Substitutions in a minibinder against a Clostridium GDSL family lipase

The target is a GDSL family lipase from Clostridium.

Target sequence: MDIVFLGDSLTFGYGVHKEDSWVNRICANCNLSYLNKGVNGDTTVGMLSRVWKDVINIKPRFCFILAGTNDFLMDRPYKTILENIVLLHKECEDNNIKTTILIPPFIDKNKSINLWSSYPDYTQINKSIINLKNELLNIFDKIKIIDLYSITEKAYFSGEDIYIDGIHLNEKGHMIIAEYIINKLKQKS

Starting minibinder sequence: MSEESRKEVFASLEKGVRSVESAIREGESPSEVLGNALDGLGLLQRLLYKIEFKEKQEEEEEEE

The two are predicted to dock like this:
Amino acid sequence: MDIVFLGDSLTFGYGVHKEDSWVNRICANCNLSYLNKGVNGDTTVGMLSRVWKDVINIKPRFCFILAGTNDFLMDRPYKTILENIVLLHKECEDNNIKTTILIPPFIDKNKSINLWSSYPDYTQINKSIINLKNELLNIFDKIKIIDLYSITEKAYFSGEDIYIDGIHLNEKGHMIIAEYIINKLKQKS
Amino acid sequence: MSEESRKEVFASLEKGVRSVESAIREGESPSEVLGNALDGLGLLQRLLYKIEFKEKQEEEEEEE
């Protein structure tokens, strides 16, 4: 097994066909065998609860972890979210799985309020995602981090329509993410 | 399950319980109390899966 993708609905590919998801696009382009372990609605502690079953026991060469969006939507303590992501990474690396952390995408506040929920403070969530990125870059070498926040933010402010509901990506959003990651992987080889 | 593993399990459980107790003592919302309880159970489940898979790996090595 070349790679396992651990994550939530953003990894599962909620709202798009399997072949259009960023996970499938990357692995088809790079000729990688893979397992998609995205679970809709999952949190960092939910991923911790299954990381041994879903990743470590599979013994992939690589693991991508995209986590934290649902924790922030549920207003979980920031320190807990950070610690859980660090532990996810440590558990995989301690078992000889080369692990990359993906920073969650930018959230479209207005679309999310109208189409998903008016309850969360999306402005604060986006600030928290930026803080998460900065703290992870202080802990880990930048080669272990892929910043989906910045590329989705740039696409959004350039006028691209990349969201289903402000949180989940449409086919175009999946394509933009996939192309970015493919370019990163080719630069590392 | 080894004695070391049992100690780890009890330490994890105790930490989760203290987290819930702290949230109640501090007057945190029911949602925060519930979140801490779910965090504790998730971390415990991670540890139990880790122990189970490590024991299976050791058994397979002994059979070879």
């Amino acid at each position: 097994m070349d790679i396992v993708f651990l994550g939530d609905s953003l990894t599962f590919g909620y709202g798009v066909h399997k072949e259009d998801s960023w996970v499938n696009r990357i692995c088809a382009n790079c000729n990688l065998s893979y397992l998609n372990k995205g679970v809709n609605g999952d949190t960092t502690v939910g991923m911790l609860s299954r990381v041994w079953k879903d990743v470590i026991n599979i013994k992939p060469r690589f693991c991508f972890i995209l986590a934290g969006t649902n924790d922030f939507l549920m207003d979980r303590p920031y320190k807990t979210i950070l610690e859980n992501i660090v532990l996810l990474h440590k558990e995989c690396e301690d078992n000889n799985i080369k692990t990359t952390i993906l920073i969650p995408p930018f959230i479209d506040k207005n679309k999310s309020i109208n189409l998903w929920s008016s309850y969360p403070d999306y402005t604060q969530i986006n600030k928290s995602i930026i803080n998460l990125k900065n703290e992870l870059l202080n802990i880990f070498d930048k080669i272990k981090i892929i910043d989906l926040y910045s590329i989705t933010e740039k696409a959004y402010f350039s006028g691209e329509d990349i969201y289903i509901d402000g949180i989940h990506l449409n086919e175009k959003g999946h394509m933009i993410i996939a192309e970015y990651i493919i370019n990163k992987l080719k630069q590392k080889s | 399950m080894s004695e070391e593993s049992r100690k780890e399990v009890f330490a994890s459980l105790e930490k989760g319980v203290r987290s819930v107790e702290s949230a109640i003592r501090e007057g945190e919302s029911p949602s925060e109390v519930l979140g801490n309880a779910l965090d504790g159970l998730g971390l415990l489940q991670r540890l139990l899966y880790k122990i189970e898979f490590k024991e299976k790996q050791e058994e397979e090595e002994e059979e070879e």

Every structure and binding outcome here is a prediction from a modelled interface, not a measurement.

Trial 1 applies N36S+L38K+K50R to the starting design, all in its second helix. Binder N36 hydrogen-bonds to target R76, L38 grazes target V45, and K50 rests against target W52 while forming a salt bridge with target E91. Per the model, the combination probably impairs recognition severely, and the starting design remains the current lead. No reliable binding arrangement emerges. Serine may be too short to reach R76, but the three effects cannot be separated.

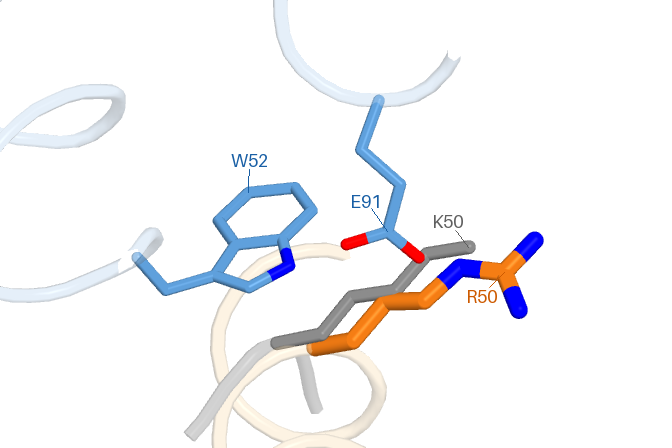
K50R beside target W52 and E91, with the old side chain in gray, the new one in orange and target residues in blue. Dashes in these pictures mark polar contacts in a single prediction; the discussion ignores those that don't recur across predictions.

Trial 2 makes F53I, at a binder phenylalanine that lies against target W52, K53 and N57. With F53I, the predicted complex seems far more loosely bound. The model cannot place the variant with confidence. Isoleucine is also hydrophobic, so the result suggests that the reach and flat face of the ring matter.

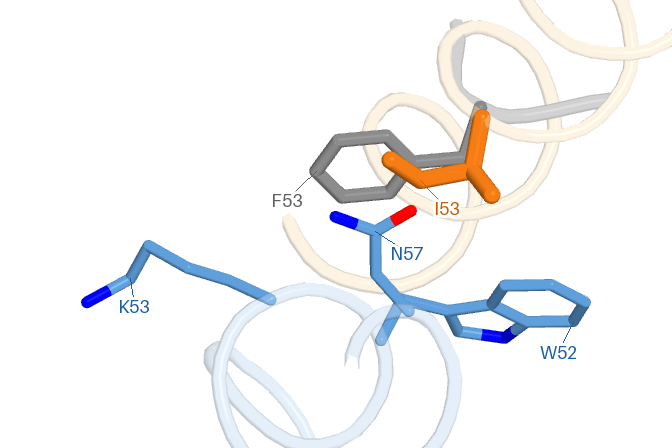
F53I, overlaid on the earlier design's pose, with target W52, K53 and N57.

Trial 3 makes G42L, where the binder's glycine only brushes target V45 and S49. The calculations indicate that G42L disfavors complex formation, and it is set aside. There is no dependable structure to explain why, though the added bulk may fit poorly among its present neighbors.

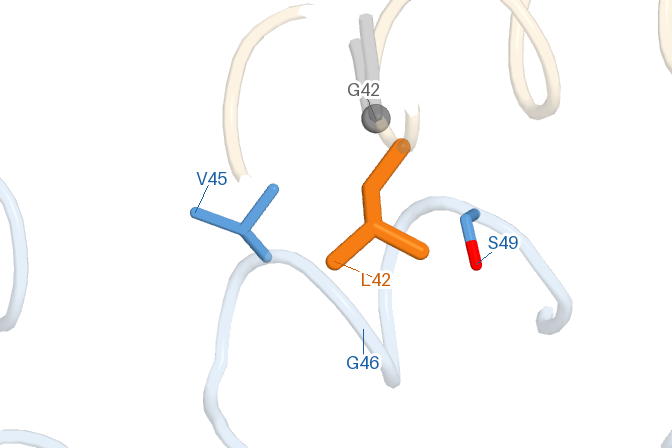
G42L with target V45, G46 and S49.

Trial 4 makes L43Y, replacing a binder leucine that sits against target V45. The prediction classes this substitution as affinity-enhancing, and the variant becomes the current lead. Y43 keeps the V45 contact, extends to target L48 and N84, and hydrogen-bonds to N84. Tyrosine probably suits this spot because its ring covers nonpolar surface while its hydroxyl can meet a polar neighbor.

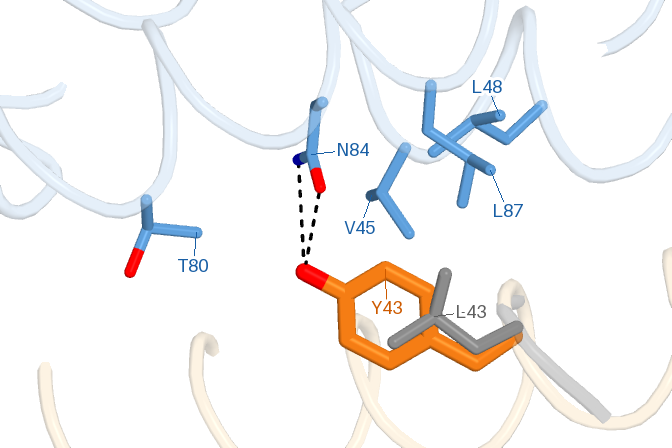
L43Y with target V45, L48, T80, N84 and L87.

Trial 5 makes Y49T, at a binder tyrosine that leans on target K53. The substitution is predicted to compromise affinity heavily, so the current lead stands. No trustworthy pose results. In this design the ring may provide needed support against the lysine's long side chain, which a short threonine would struggle to reach.

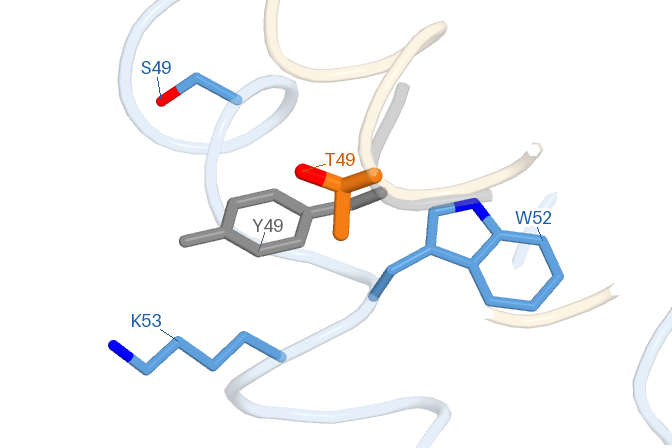
Y49T with target S49, W52 and K53.

Trial 6 makes E32T, where the binder's glutamate forms a salt bridge with R76, on a target loop. The model says E32T leaves the interface about as strong as before, and the current lead is retained. T32 only skims R76. The lost salt bridge apparently adds little, perhaps because binder D39 also offers that arginine a negative charge.

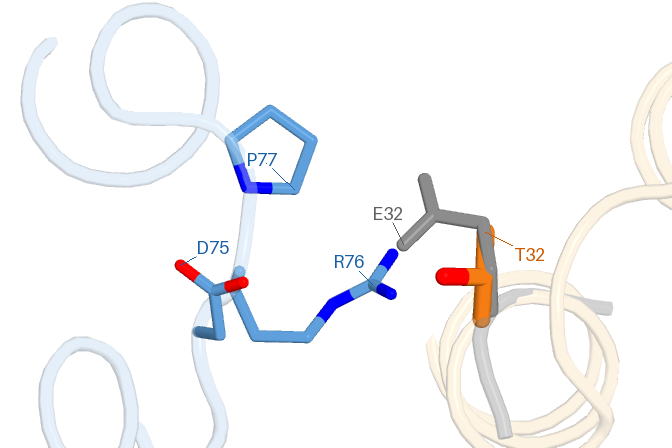
E32T with target D75, R76 and P77.

Trial 7 makes R46E. Binder R46 stretches along target L48 and L87 and forms a salt bridge with target E91. Per the model, R46E probably impairs recognition greatly. The variant has no convincing placement. Reversing the charge would set one carboxylate near another, and the shorter side chain would likely cover less of the two leucines.

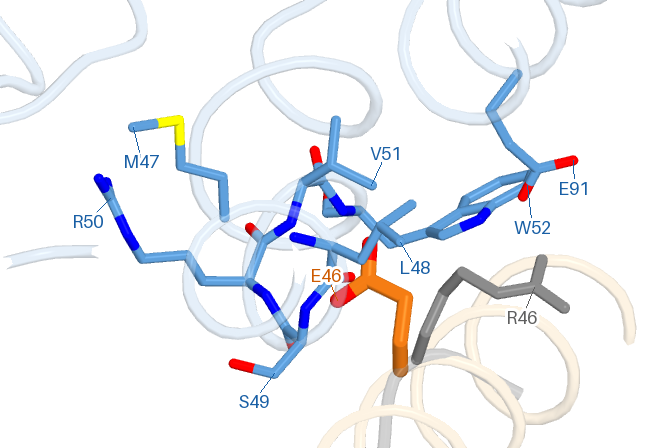
R46E, overlaid on the earlier design's pose, with target residues including L48, W52 and E91.

Trial 8 makes K54A, at a binder lysine lying against target W52. With K54A, the modelled complex seems much more loosely bound. Its geometry is uncertain, but a plausible reading is that lysine's hydrocarbon stem covers part of the tryptophan that alanine's methyl group cannot.

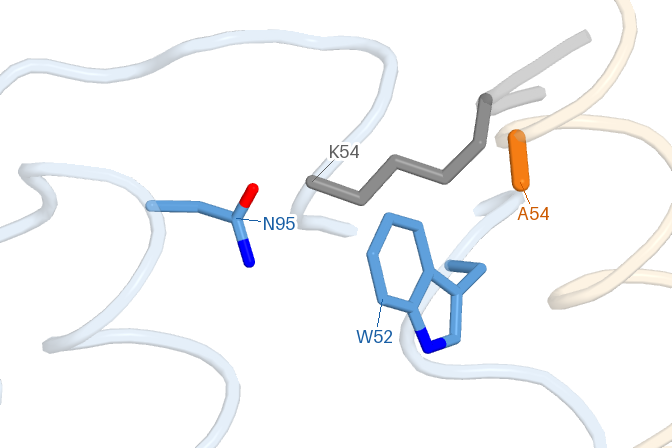
K54A with target W52 and N95.

Trial 9 combines N36D+F53Y+K54E. Binder N36 hydrogen-bonds to target R76, F53 contacts target W52, K53 and N57, and K54 also touches W52. The calculations indicate that this set strongly disfavors complex formation. The binder shifts: D36 scarcely reaches R76, Y53 lies against target W52, I56, N57 and K59, and E54 finds no stable partner. Binder L38 settles onto target V45, while binder E32 loses its salt bridge to R76. Losing the contact between position 54 and W52 would fit the K54A result, although any of the substitutions could contribute.

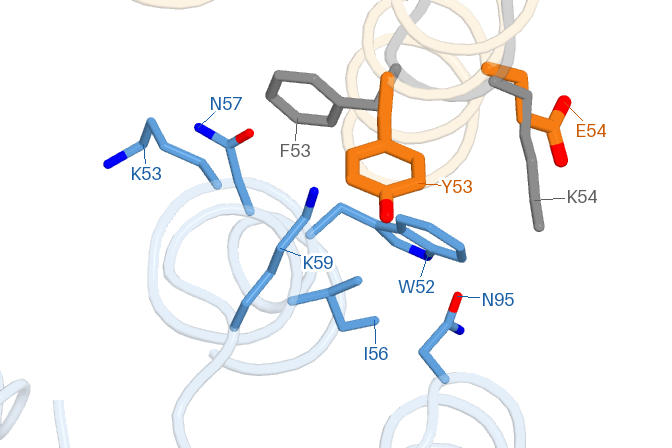
F53Y and K54E with target W52, K53, I56, N57, K59 and N95.

Trial 10 combines N36T+Y43R+R46Y. Binder N36 hydrogen-bonds to target R76, Y43 contacts target V45, L48 and N84, and R46 spans target L48, L87 and E91. The predicted classification is sharply affinity-reducing. The model finds no credible bound arrangement. Putting a charged arginine where Y43 covers nonpolar surface is one possible cause, but this trial does not isolate it.

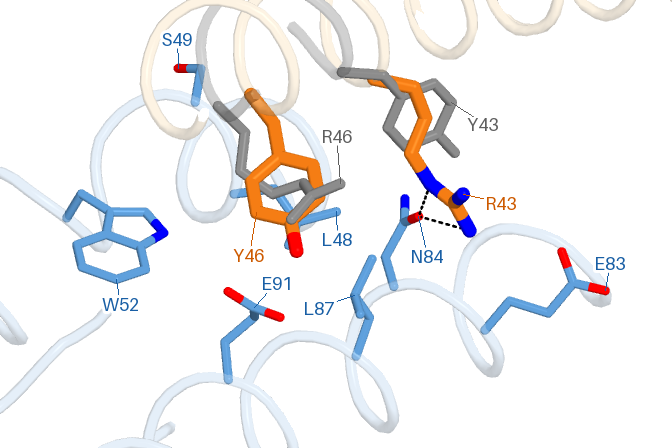
R46Y and Y43R with target residues including L48, N84, L87 and E91.

Trial 11 makes F53V, again replacing the binder ring that meets target W52, K53 and N57. The substitution is expected to compromise affinity severely. As with isoleucine, no reliable pose appears, strengthening the inference that a short, branched side chain cannot stand in for this ring.

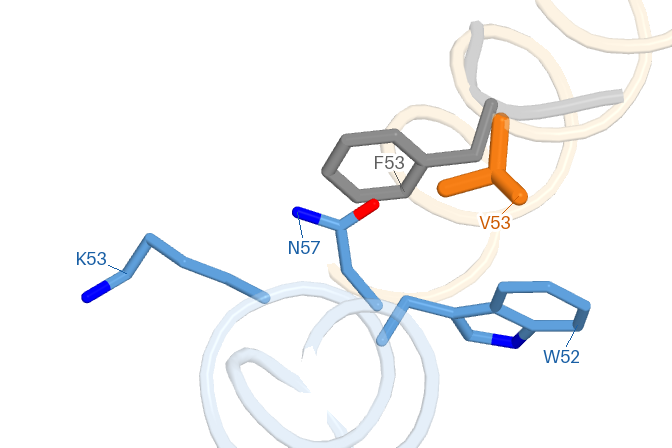
F53V, overlaid on the earlier design's pose, with target W52, K53 and N57.

Trial 12 combines G42L+Q45K+R46Y. Binder G42 lightly touches target V45 and S49, Q45 rests on and hydrogen-bonds to S49, and R46 covers target L48 and L87 while pairing with target E91. The model says the combination strengthens the interface, and all three join L43Y in the current lead.

Binder L42 now presses against target V45 and S49, and K45 stays on S49. Y46 keeps the leucine contacts and both touches and hydrogen-bonds to E91, against which binder K50 now also packs. The binder gives up the E32 salt bridge and N36 hydrogen bond to target R76, and the Y43 hydrogen bond to target N84. Fuller packing probably outweighs those losses, though no single substitution can take the credit. G42L fares poorly alone in trial 3, and R46Y belongs to a losing set in trial 10, so their value seems to depend on their surroundings.

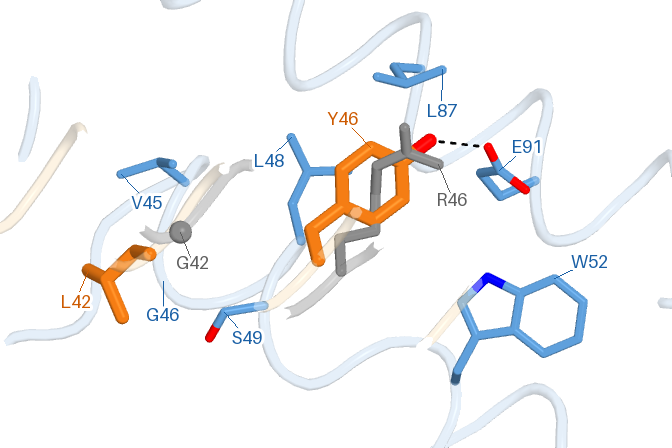
R46Y and G42L with target residues including V45, L48, S49, L87 and E91.

Trial 13 combines G35V+L42A+Y43W. In the current lead, G35 grazes target R76, L42 contacts target V45 and S49, and Y43 lies against target V45, L48 and L87. Per the model, this set probably impairs recognition by a wide margin. V35 packs against R76 and W43 keeps the tyrosine's partners, but A42 retains only V45, and binder K54 comes away from target W52. Thinner packing at positions 42 and 54 may be responsible, or the larger residues may disturb how the helix sits.

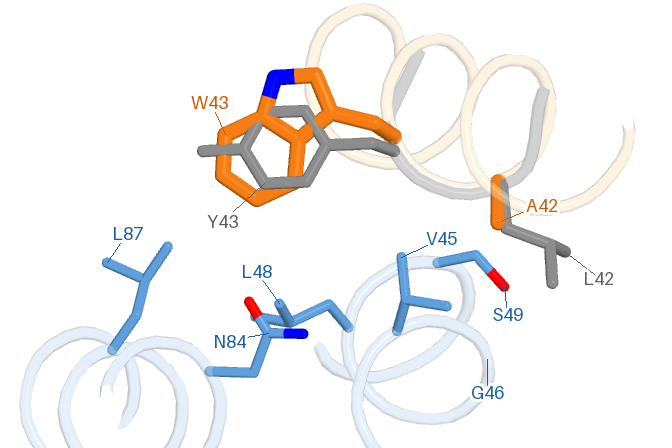
Y43W and L42A with target residues including V45, L48, S49 and L87.

Trial 14 combines D39T+Y49F+Q57S. Binder D39 touches target V45 and forms a salt bridge with target R76, while Y49 and Q57 make only glancing contact with target S49 and N95, respectively. With these substitutions, the computed complex seems far more loosely bound. No clear pose is available. D39T is the likeliest suspect, since it removes a salt bridge to R76 when binder E32 no longer supplies one, but it is not tested alone.

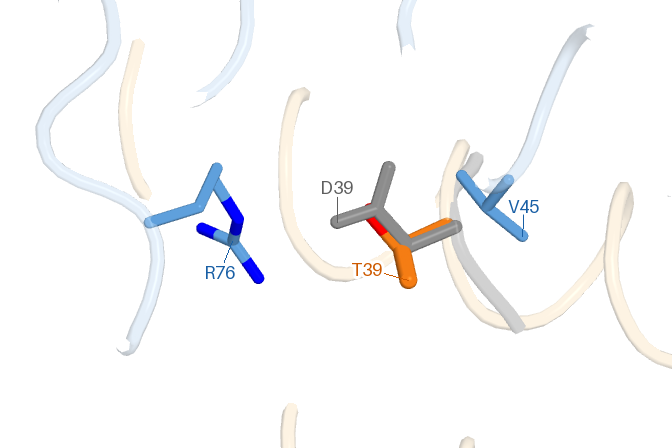
D39T with target V45 and R76.

Trial 15 combines E32T+Y49T+K54L. In the current lead, E32 has no lasting target contact, Y49 just brushes target S49, and K54 rests on target W52. The calculations indicate that the combination favors complex formation, and it becomes the current lead.

Binder L54 keeps the W52 contact, while T32 skims target R76 and T49 skims target S49 and W52. The binder's G35 backbone and N36 regain hydrogen bonds to R76, and Y46 now reaches W52, although Y43 leaves target V45. Leucine plausibly supplies the nonpolar surface of lysine's stem, which alanine and glutamate match poorly. Y49T, so costly in trial 5, may be tolerated because the tyrosine it replaces no longer leans on target K53. The individual contributions remain unresolved.

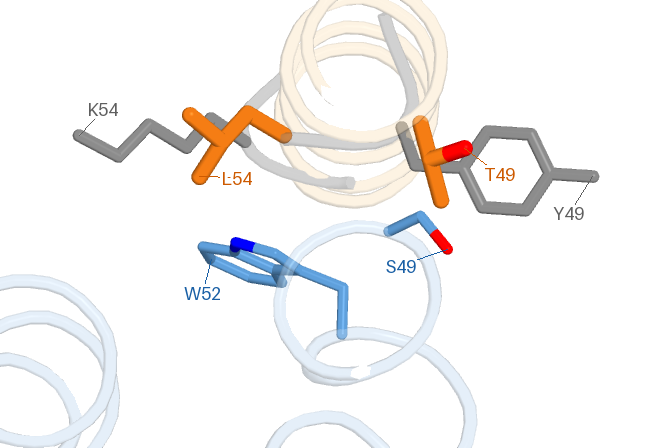
K54L and Y49T with target S49 and W52.

The best design overall carries E32T+G42L+L43Y+Q45K+R46Y+Y49T+K54L and is predicted to bind far better than the starting design.

Final sequence: MSEESRKEVFASLEKGVRSVESAIREGESPSTVLGNALDGLLYLKYLLTKIEFLEKQEEEEEEE

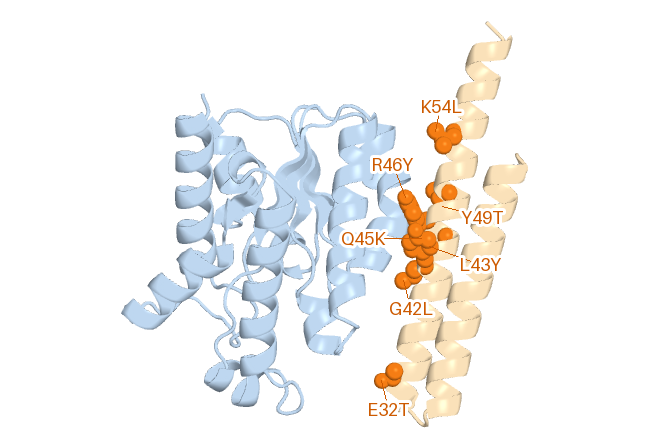
The whole final complex, with the target in pale blue, the binder in pale orange and side chains that differ from the start as orange spheres.

The predictions favor a binder helix that lays substantial nonpolar side chains across target V45, L48, W52 and L87, with polar partners for target R76 and E91. On the binder, that means tyrosine at 43, the only substitution to help by itself, and leucine at 42 together with lysine at 45 and tyrosine at 46. Around target W52, they favor phenylalanine at binder position 53 and a side chain with ample hydrocarbon, leucine or lysine, at 54. The best design also keeps binder D39, N36 and the G35 backbone facing R76, and binder K50 paired with E91, though these positions are varied only in combinations. Binder position 32 does not appear to need a charge.

The predictions argue against isoleucine or valine at binder position 53, alanine at 54 and glutamate at 46, and less certainly against glutamate at 54, arginine at 43 or losing the aspartate at 39. Enlarging position 42 or shortening position 49 is unfavorable when tried alone, yet both appear in the best design, so a rejected substitution can deserve another trial once its neighbors have changed.